# Fitting an antibody to the EphA2 SAM domain

How does a binder cover a surface that is both charged and greasy? This largely helical site on the SAM domain of human ephrin type-A receptor 2 (EphA2) mixes lysine and arginine with tyrosine and leucine. Burying hydrocarbon is favorable, but stripping water from a charge is costly.

Every binding verdict here, like every structure, comes from computation rather than experiment.

Target: VPFRTVSEWLESIKMQQYTEHFMAAGYTAIEKVVQMTNDDIKRIGVRLPGHQKRIAYSLLGLKDQ

Starting antibody Fv: VH: QVELVQSGAEVKKPGESLKISCKGSGYIFTNYLIGWVRQAPGKGLEWMGEIIPEFDMIEYSPSFQGQVTISADKSISTAYLQWSSLKASDTAMYYCARVHPIYKAMDYWGQGTLVTVSS VL: DIALTQPASVSGSPGQSITISCTGTSSGVKDLKYLSWYQQHPGKAPKLMIYEVSKRASGVSNRFSGSKSGNTASLTISGLQAEDEADYYCSSVDEEKMTTVFGGGTKLTVL

A model of the two together, with the target as the first chain:
């Protein structure tokens, strides 16, 4: 049900192109990812507003776990 | 119990501004989204947009982009819908609804705010 | 363009089963992602009946069921009762725009 890896999670929302951005910034586990802010998403290199929104939407769902 | 309580009915003239509110209770406000839905008299439901209060991120329907402003105040668990200059065509019932972040359905709805705009 | 198409009206007699369709027509909507159904009685706020195509919301009678085939979702109401007379809306997420859309609504009349 919940995702076990950051890569698995990103693939589920078709944002797997950002896997290395997350890993390089230390967001290597779901527990760390759920702590991200909007500014964190931008800072790791997610520049397109549509991609930022898709990631933010999904982060909210992960926090509900 | 989850509850969304909206501000009361409004009677306005064209050109006036308006901000209506939707206060959530009985749940952790920042764990969900708030959506806004318009229903013109005798017409169907129209999705206007939604806000993710935790991230202050807003998405508008293309039909309403630039026509309204959606906002929220996390400290009082309240979302807002705002017009800078009302038109007669803004006469409608306006609903807020809590949007579940996983299944993206509107699982709890406010009672509605009737906005009447007439000369 | 209407992204979710519903019939304007359907009718049935008490005790019968009826089905309301909802067809996704645009590229962002045709897969019916996060498909949900809402019931609205006159003068009342909508009520969530079905989410994720086929899951009933809390407190919703098992007379209501949902399904999907291809680009068309169906809401089926069995054992039709007078109280089921209402407007029904489907809703989905446009994955290209990250927006929600409603179908045009279906008026159910119980004869």
């Amino acid at each position: 049900v919940p995702f076990r890896t950051v890569s698995e999670w990103l693939e589920s929302i078709k944002m797997q192109q950002y896997t290395e951005h997350f890993m390089a910034a230390g967001y290597t586990a779901i527990e760390k990812v759920v702590q991200m802010t909007n500014d964190d998403i931008k800072r790791i290199g997610v520049r397109l507003p549509g991609h930022q929104k898709r990631i933010a939407y999904s982060l909210l769902g992960l926090k509900d776990q | 119990q989850v509850e969304l309580v909206q501000s009361g009915a409004e009677v306005k003239k064209p050109g006036e501004s308006l901000k209506i509110s939707c206060k959530g209770s009985g749940y952790i406000f920042t764990n969900y989204l708030i959506g806004w839905v318009r229903q013109a008299p005798g017409k169907g439901l129209e999705w206007m947009g939604e806000i993710i209060p935790e991230f202050d991120m807003i998405e508008y329907s293309p039909s309403f982009q630039g026509q309204v402003t959606i906002s929220a105040d996390k400290s009082i668990s309240t979302a807002y819908l705002q017009w800078s200059s009302l038109k007669a065509s803004d006469t409608a019932m306006y609903y807020c609804a809590r949007v579940h972040p996983i299944y993206k359905a509107m699982d709890y709805w406010g009672q509605g705010t009737l906005v009447t705009v007439s000369s | 363009d209407i992204a979710l198409t519903q019939p304007a009206s359907v009718s049935g007699s008490p005790g019968q089963s009826i089905t309301i369709s909802c067809t996704g027509t645009s590229s962002g909507v045709k897969d019916l992602k996060y498909l949900s159904w809402y019931q609205q009685h006159p003068g009342k706020a909508p009520k969530l009946m079905i989410y994720e195509v086929s899951k009933r919301a809390s407190g919703v009678s098992n007379r209501f069921s949902g399904s999907k085939s291809g680009n068309t979702a169906s809401l089926t109401i069995s054992g039709l009762q007078a109280e089921d007379e209402a407007d029904y809306y489907c809703s989905s997420v446009d994955e290209e725009k990250m927006t929600t859309v409603f179908g045009g609504g279906t008026k159910l009349t119980v004869l």

Numbering is sequential along each chain. Binder residues carry VH or VL, and unprefixed contact partners belong to the target. Each round modifies the current lead, initially a design with no reliable bound position.

## Round 1

Q: What does VH P101E do?

A: It is predicted to diminish binding. CDR-H3 trades a rigid proline for an acid, but neither version docks convincingly enough to show why.

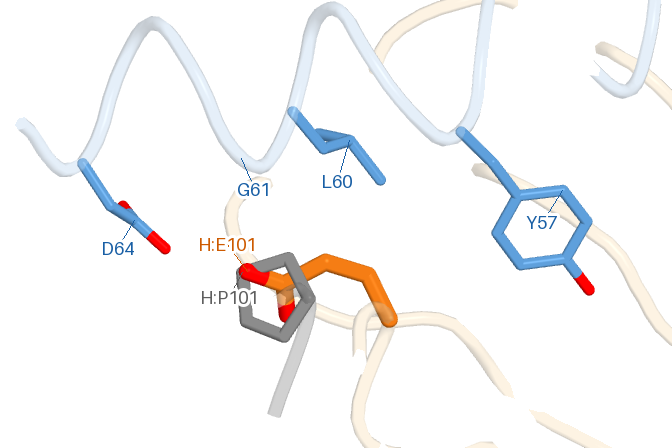
VH P101E near target Y57, L60, G61 and D64, with the old side chain gray, the new orange and the target blue. The close-ups each come from a single predicted structure, whose polar contacts are dashed; the text counts only contacts that most of the models share.

## Round 2

Q: How does VH M57F/K104L fare?

A: Binding is less likely, by the model. CDR-H2 gains a ring and CDR-H3 loses a charge, with no trustworthy contacts to interpret.

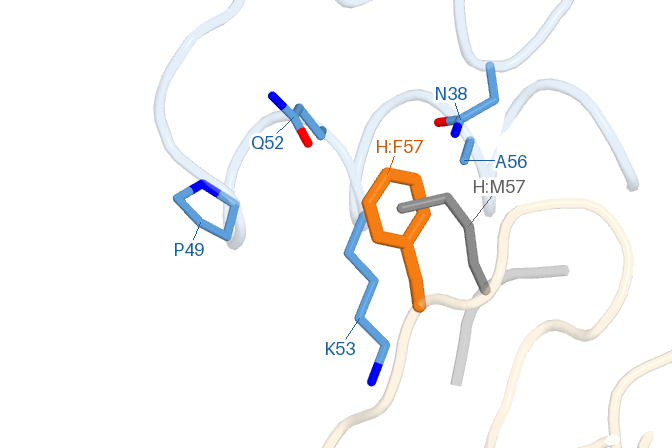
VH M57F near target N38, Q52, K53 and A56.

## Round 3

Q: What about VH K104L/VL G28Y?

A: Predicted binding is about the same. Pairing that leucine with a CDR-L1 tyrosine leaves the placement uncertain.

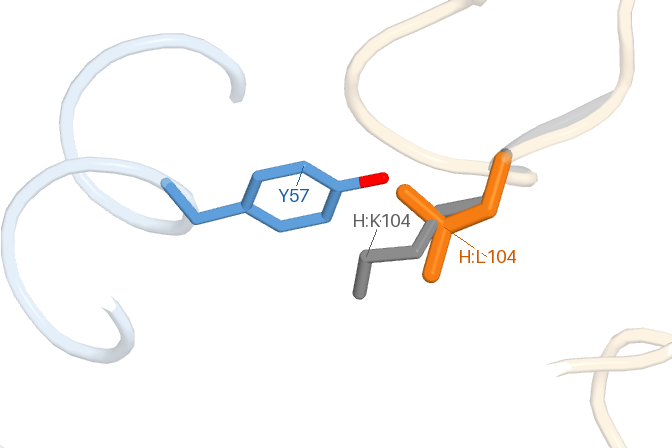
VH K104L beside target Y57.

## Round 4

Q: What follows from VH Y32V?

A: This smaller, nonaromatic CDR-H1 residue is predicted to diminish binding. Docking remains too uncertain to explain it, and the starting design stays.

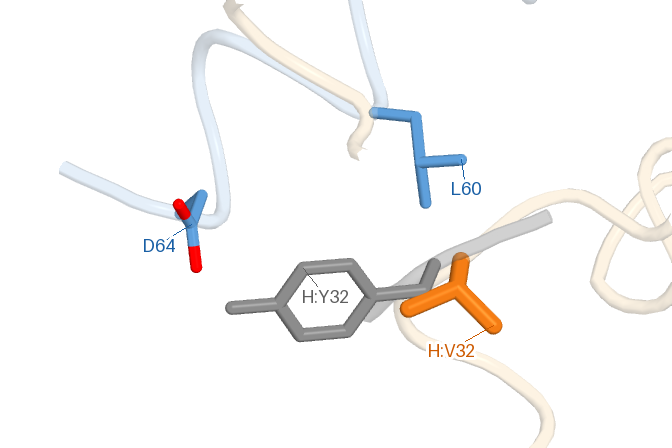
VH Y32V near target L60 and D64.

## Round 5

Q: What does VL M98F do?

A: It is predicted to boost binding and becomes the current lead. The antibody now settles into place, its CDR-L3 phenylalanine against K53, R54 and Y57. The ring plausibly suits both the tyrosine and the hydrocarbon stems of the basic residues.

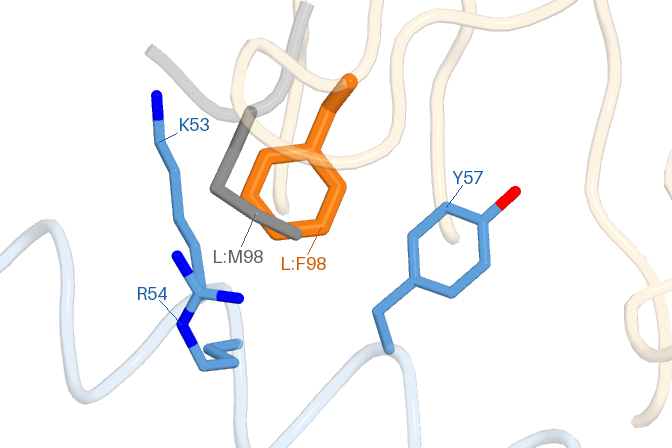
VL M98F with target K53, R54 and Y57.

## Round 6

Q: How does VH Y32W fare?

A: The model makes binding slightly less likely. Like tyrosine, the larger ring only grazes L60. VH E50 gains a hydrogen bond to Y57 and VL F98 reaches G50, but losing the salt bridge from VL E96 to R54 may outweigh that.

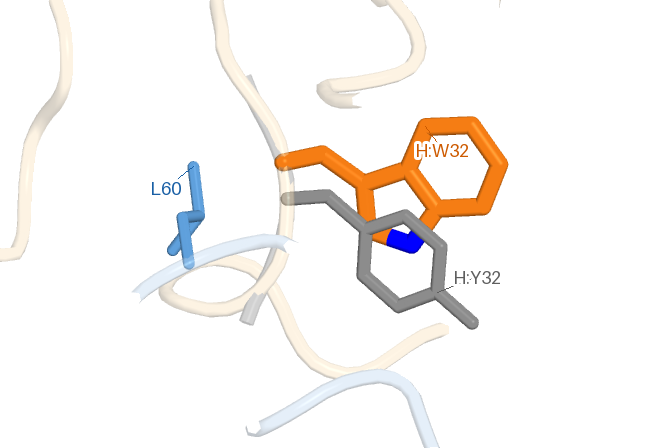
VH Y32W beside target L60.

## Round 7

Q: What about VH F55S/M57L?

A: The pair is predicted to diminish binding. In the current lead's CDR-H2, VH F55 rests against T37, N38, A56 and L59, with a backbone hydrogen bond to N38, while VH M57 covers Q52, K53 and A56. The variant no longer docks reliably. Serine probably cannot fill the ring's space, though neither replacement is tested alone.

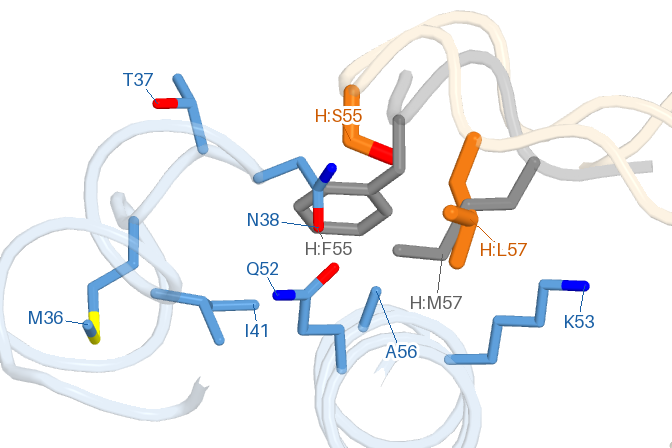
VH F55S/M57L near target T37, N38, Q52, K53 and A56.

## Round 8

Q: What comes of VH I34L/VL L32F?

A: The prediction hardly moves. Neither CDR1 position steadily touches the target, before or after. Elsewhere, VH E59 meets K53 and VH M57 leaves A56.

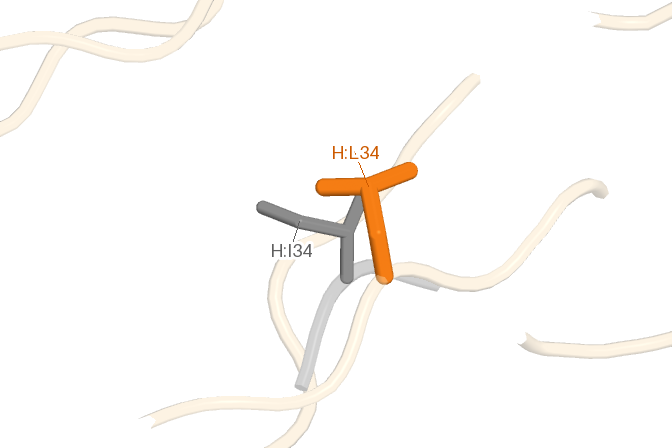
VH I34L, with no target residue close enough to draw.

## Round 9

Q: How does VH I52Y/VL E96D fare?

A: It is far less likely to bind, by the model. VH I52 had nestled against Y57 and L60, and VL E96 had formed a salt bridge with R54; now the placement is uncertain. Tyrosine may crowd the helix, the shorter aspartate may fall short, or both.

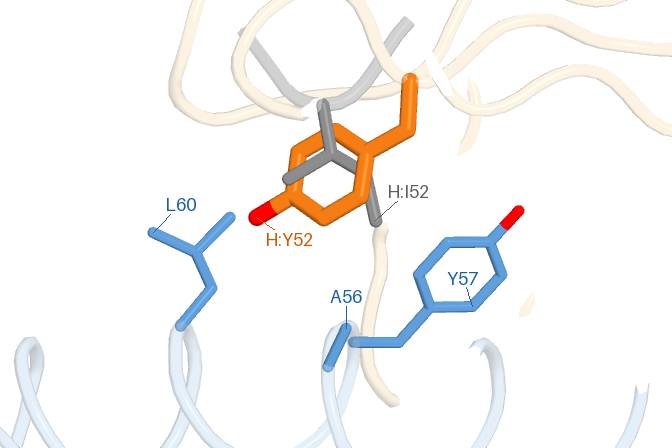
VH I52Y near target A56, Y57 and L60.

## Round 10

Q: What does VH I52G do?

A: It is predicted to diminish binding sharply, and reliable docking disappears. Glycine has no side chain to cover Y57 and L60, probably leaving a gap.

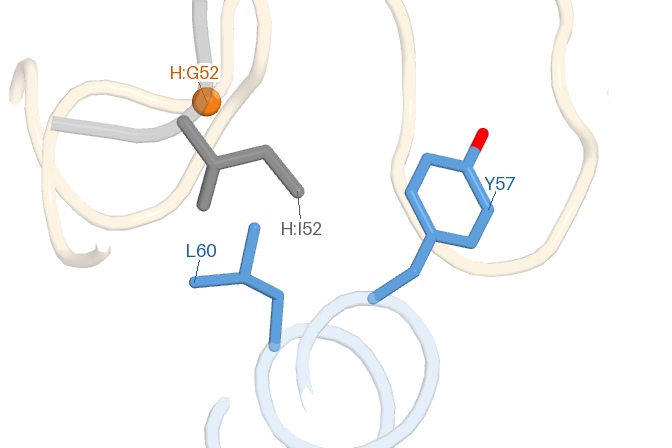
VH I52G near target Y57 and L60.

## Round 11

Q: And VH I52L?

A: Binding is less likely, by the model, again without a dependable placement. Leucine matches isoleucine's size but branches differently, suggesting that Y57 and L60 select for shape as well as greasiness.

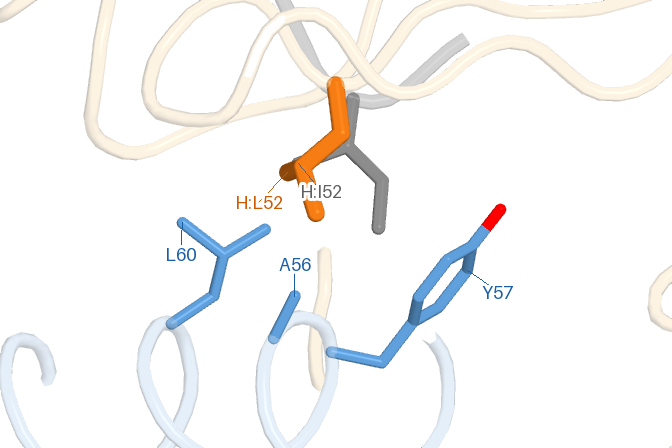
VH I52L near target A56, Y57 and L60.

## Round 12

Q: What follows from VH E54G/VL F98M?

A: Together they are predicted to diminish binding. Glycine erases CDR-H2's salt bridge to K63, and VL E96 loses its bridge to R54. Methionine keeps the ring's partners and adds a backbone hydrogen bond to K53, while VH E50 engages K53 and Y57. The lost bridges may dominate, but the replacements' effects cannot be separated.

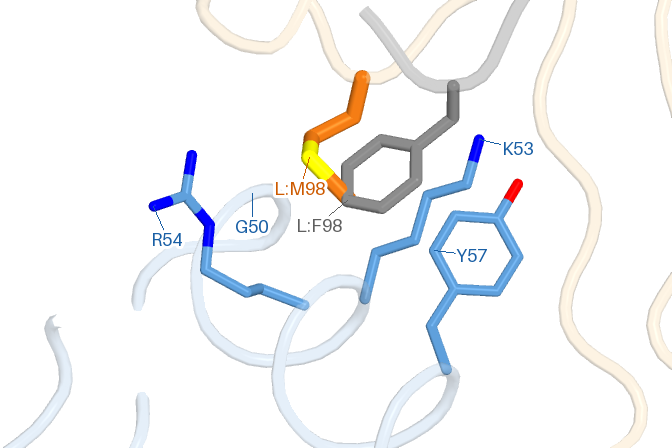
VL F98M with target G50, K53, R54 and Y57.

## Round 13

Q: How does VH M57I fare?

A: Predicted binding holds level, so the round 5 design stays. Isoleucine keeps Q52 and K53 but loses A56. In possible compensation, VH E50 forms a salt bridge with K53, and VH F55 reaches I41 and L60.

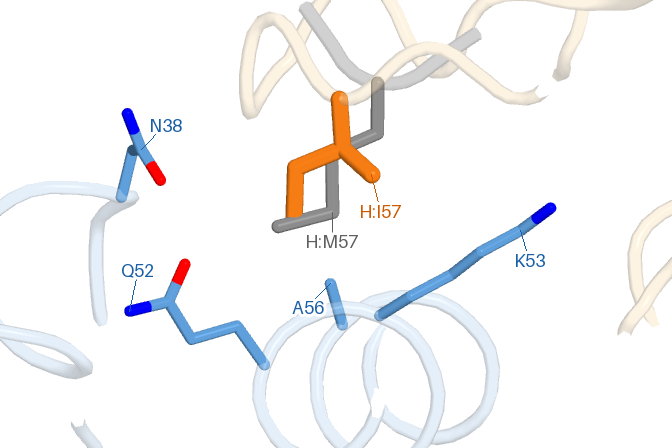
VH M57I near target N38, Q52, K53 and A56.

## Round 14

Q: What about VH L33G/VL F98M?

A: This pair is predicted to boost binding and becomes the current lead. In CDR-H1, leucine lay against Y57 and L60, whereas glycine just brushes Y57. Methionine keeps K53 and R54, trades Y57 for G50, and adds a backbone hydrogen bond to K53.

VH E50 now presses against Y57 and hydrogen-bonds to it, and VH E54 reaches L60. Removing bulk may let CDR-H2 sit closer, although glycine is never tested alone.

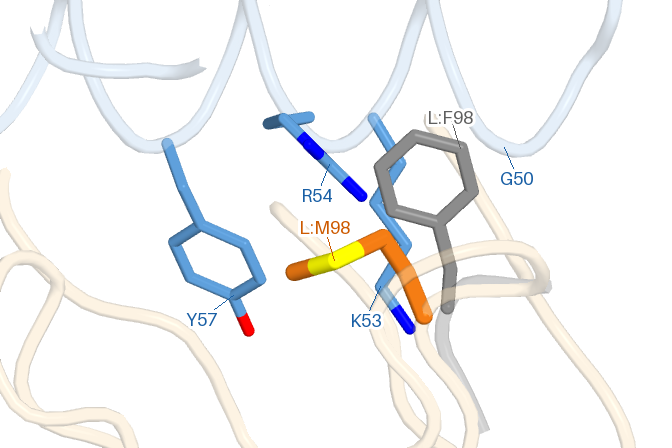
VL F98M with target G50, K53, R54 and Y57, the old binder overlaid on the new pose.

## Round 15

Q: What comes of VL M98F/T99S?

A: The design is far more likely to bind, by the model, and becomes the current lead. Phenylalanine gives up G50 and regains Y57, retaining K53, R54 and the backbone hydrogen bond. Serine skims K53, where threonine made no lasting contact. The ring's return echoes round 5, but serine may share the credit.

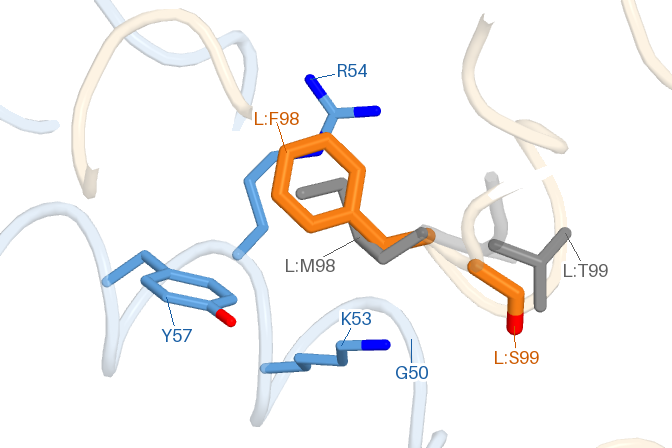
VL M98F/T99S with target G50, K53, R54 and Y57.

## Round 16

Q: What does VH I102L do?

A: Modelled binding is essentially unchanged. Either isomer in CDR-H3 lies against G61. VL D31 and VL E95 gain salt bridges to R54, and VH M57 reaches N38, without evident benefit.

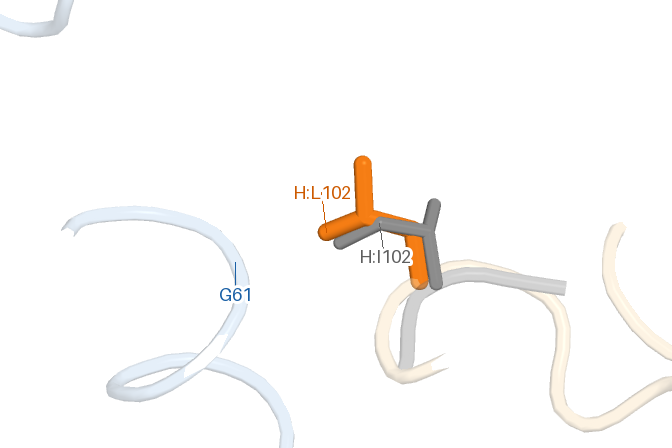
VH I102L beside target G61.

## Round 17

Q: How does VL V93L fare?

A: The prediction is a draw. Neither side chain at this CDR-L3 position steadily meets the target. VL E95 pairs with R54 and VH K104 no longer sits close to the like-charged K53, but VH P101 loses Y57, perhaps offsetting those changes.

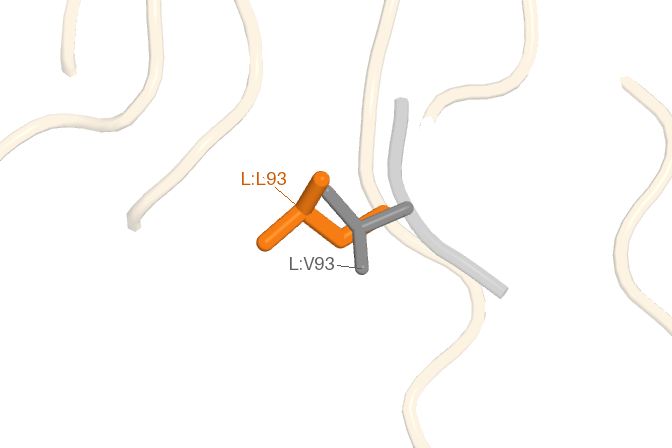
VL V93L, with no target residue close enough to draw.

## Round 18

Q: And VH K104L/VL V93L?

A: Expected binding stays about level, and the current lead stands. VH L104 keeps lysine's contact with Y57 without placing a positive charge beside K53. VL L93 stays off the target, while VL E95 again pairs with R54. The contacts do not explain why better-matched charges bring no gain.

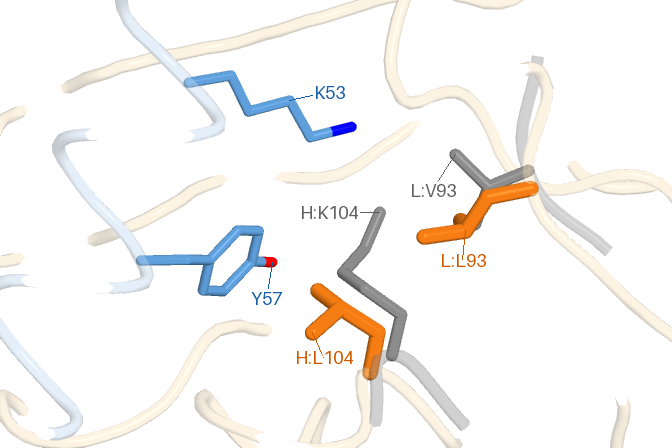
VH K104L/VL V93L with target K53 and Y57.

## What this target wants

The best design comes from round 15. It carries VH L33G and VL M98F/T99S and is far more likely to bind than the start, by the model.

Final design: VH: QVELVQSGAEVKKPGESLKISCKGSGYIFTNYGIGWVRQAPGKGLEWMGEIIPEFDMIEYSPSFQGQVTISADKSISTAYLQWSSLKASDTAMYYCARVHPIYKAMDYWGQGTLVTVSS VL: DIALTQPASVSGSPGQSITISCTGTSSGVKDLKYLSWYQQHPGKAPKLMIYEVSKRASGVSNRFSGSKSGNTASLTISGLQAEDEADYYCSSVDEEKFSTVFGGGTKLTVL

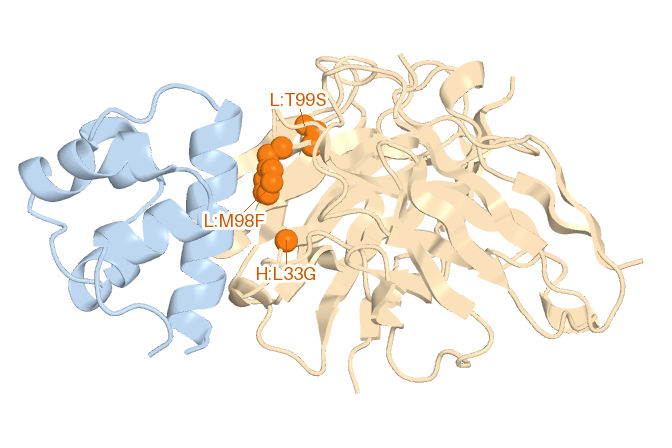
The final complex, with the target pale blue, the binder pale orange and side chains that differ from the start as orange spheres.

The predictions favor a closely fitted hydrophobic center. They prefer phenylalanine to methionine at VL 98, against K53, R54 and Y57, and isoleucine at VH 52, against Y57 and L60. Aromatic VH F55 covers the patch around N38, A56 and L59, while VH V99 and VH P101 help enclose Y57. VH 57 and VH 102 tolerate the similar nonpolar residues tried singly. Small residues at VH 33 and VL 99 belong to the best combination, though their separate effects are unknown.

Around that center, the modelled interface uses acids: VH E50 and VH E59 pair with K53, and VH E54 with K63. VH E50 also hydrogen-bonds to Y57.

The predictions argue against reshaping VH I52 and, less certainly, against stripping down VH F55 or VH E54. Replacing VH Y32 or putting glutamate at VH 101 is also disfavored, and extra salt bridges to R54 bring no clear predicted reward.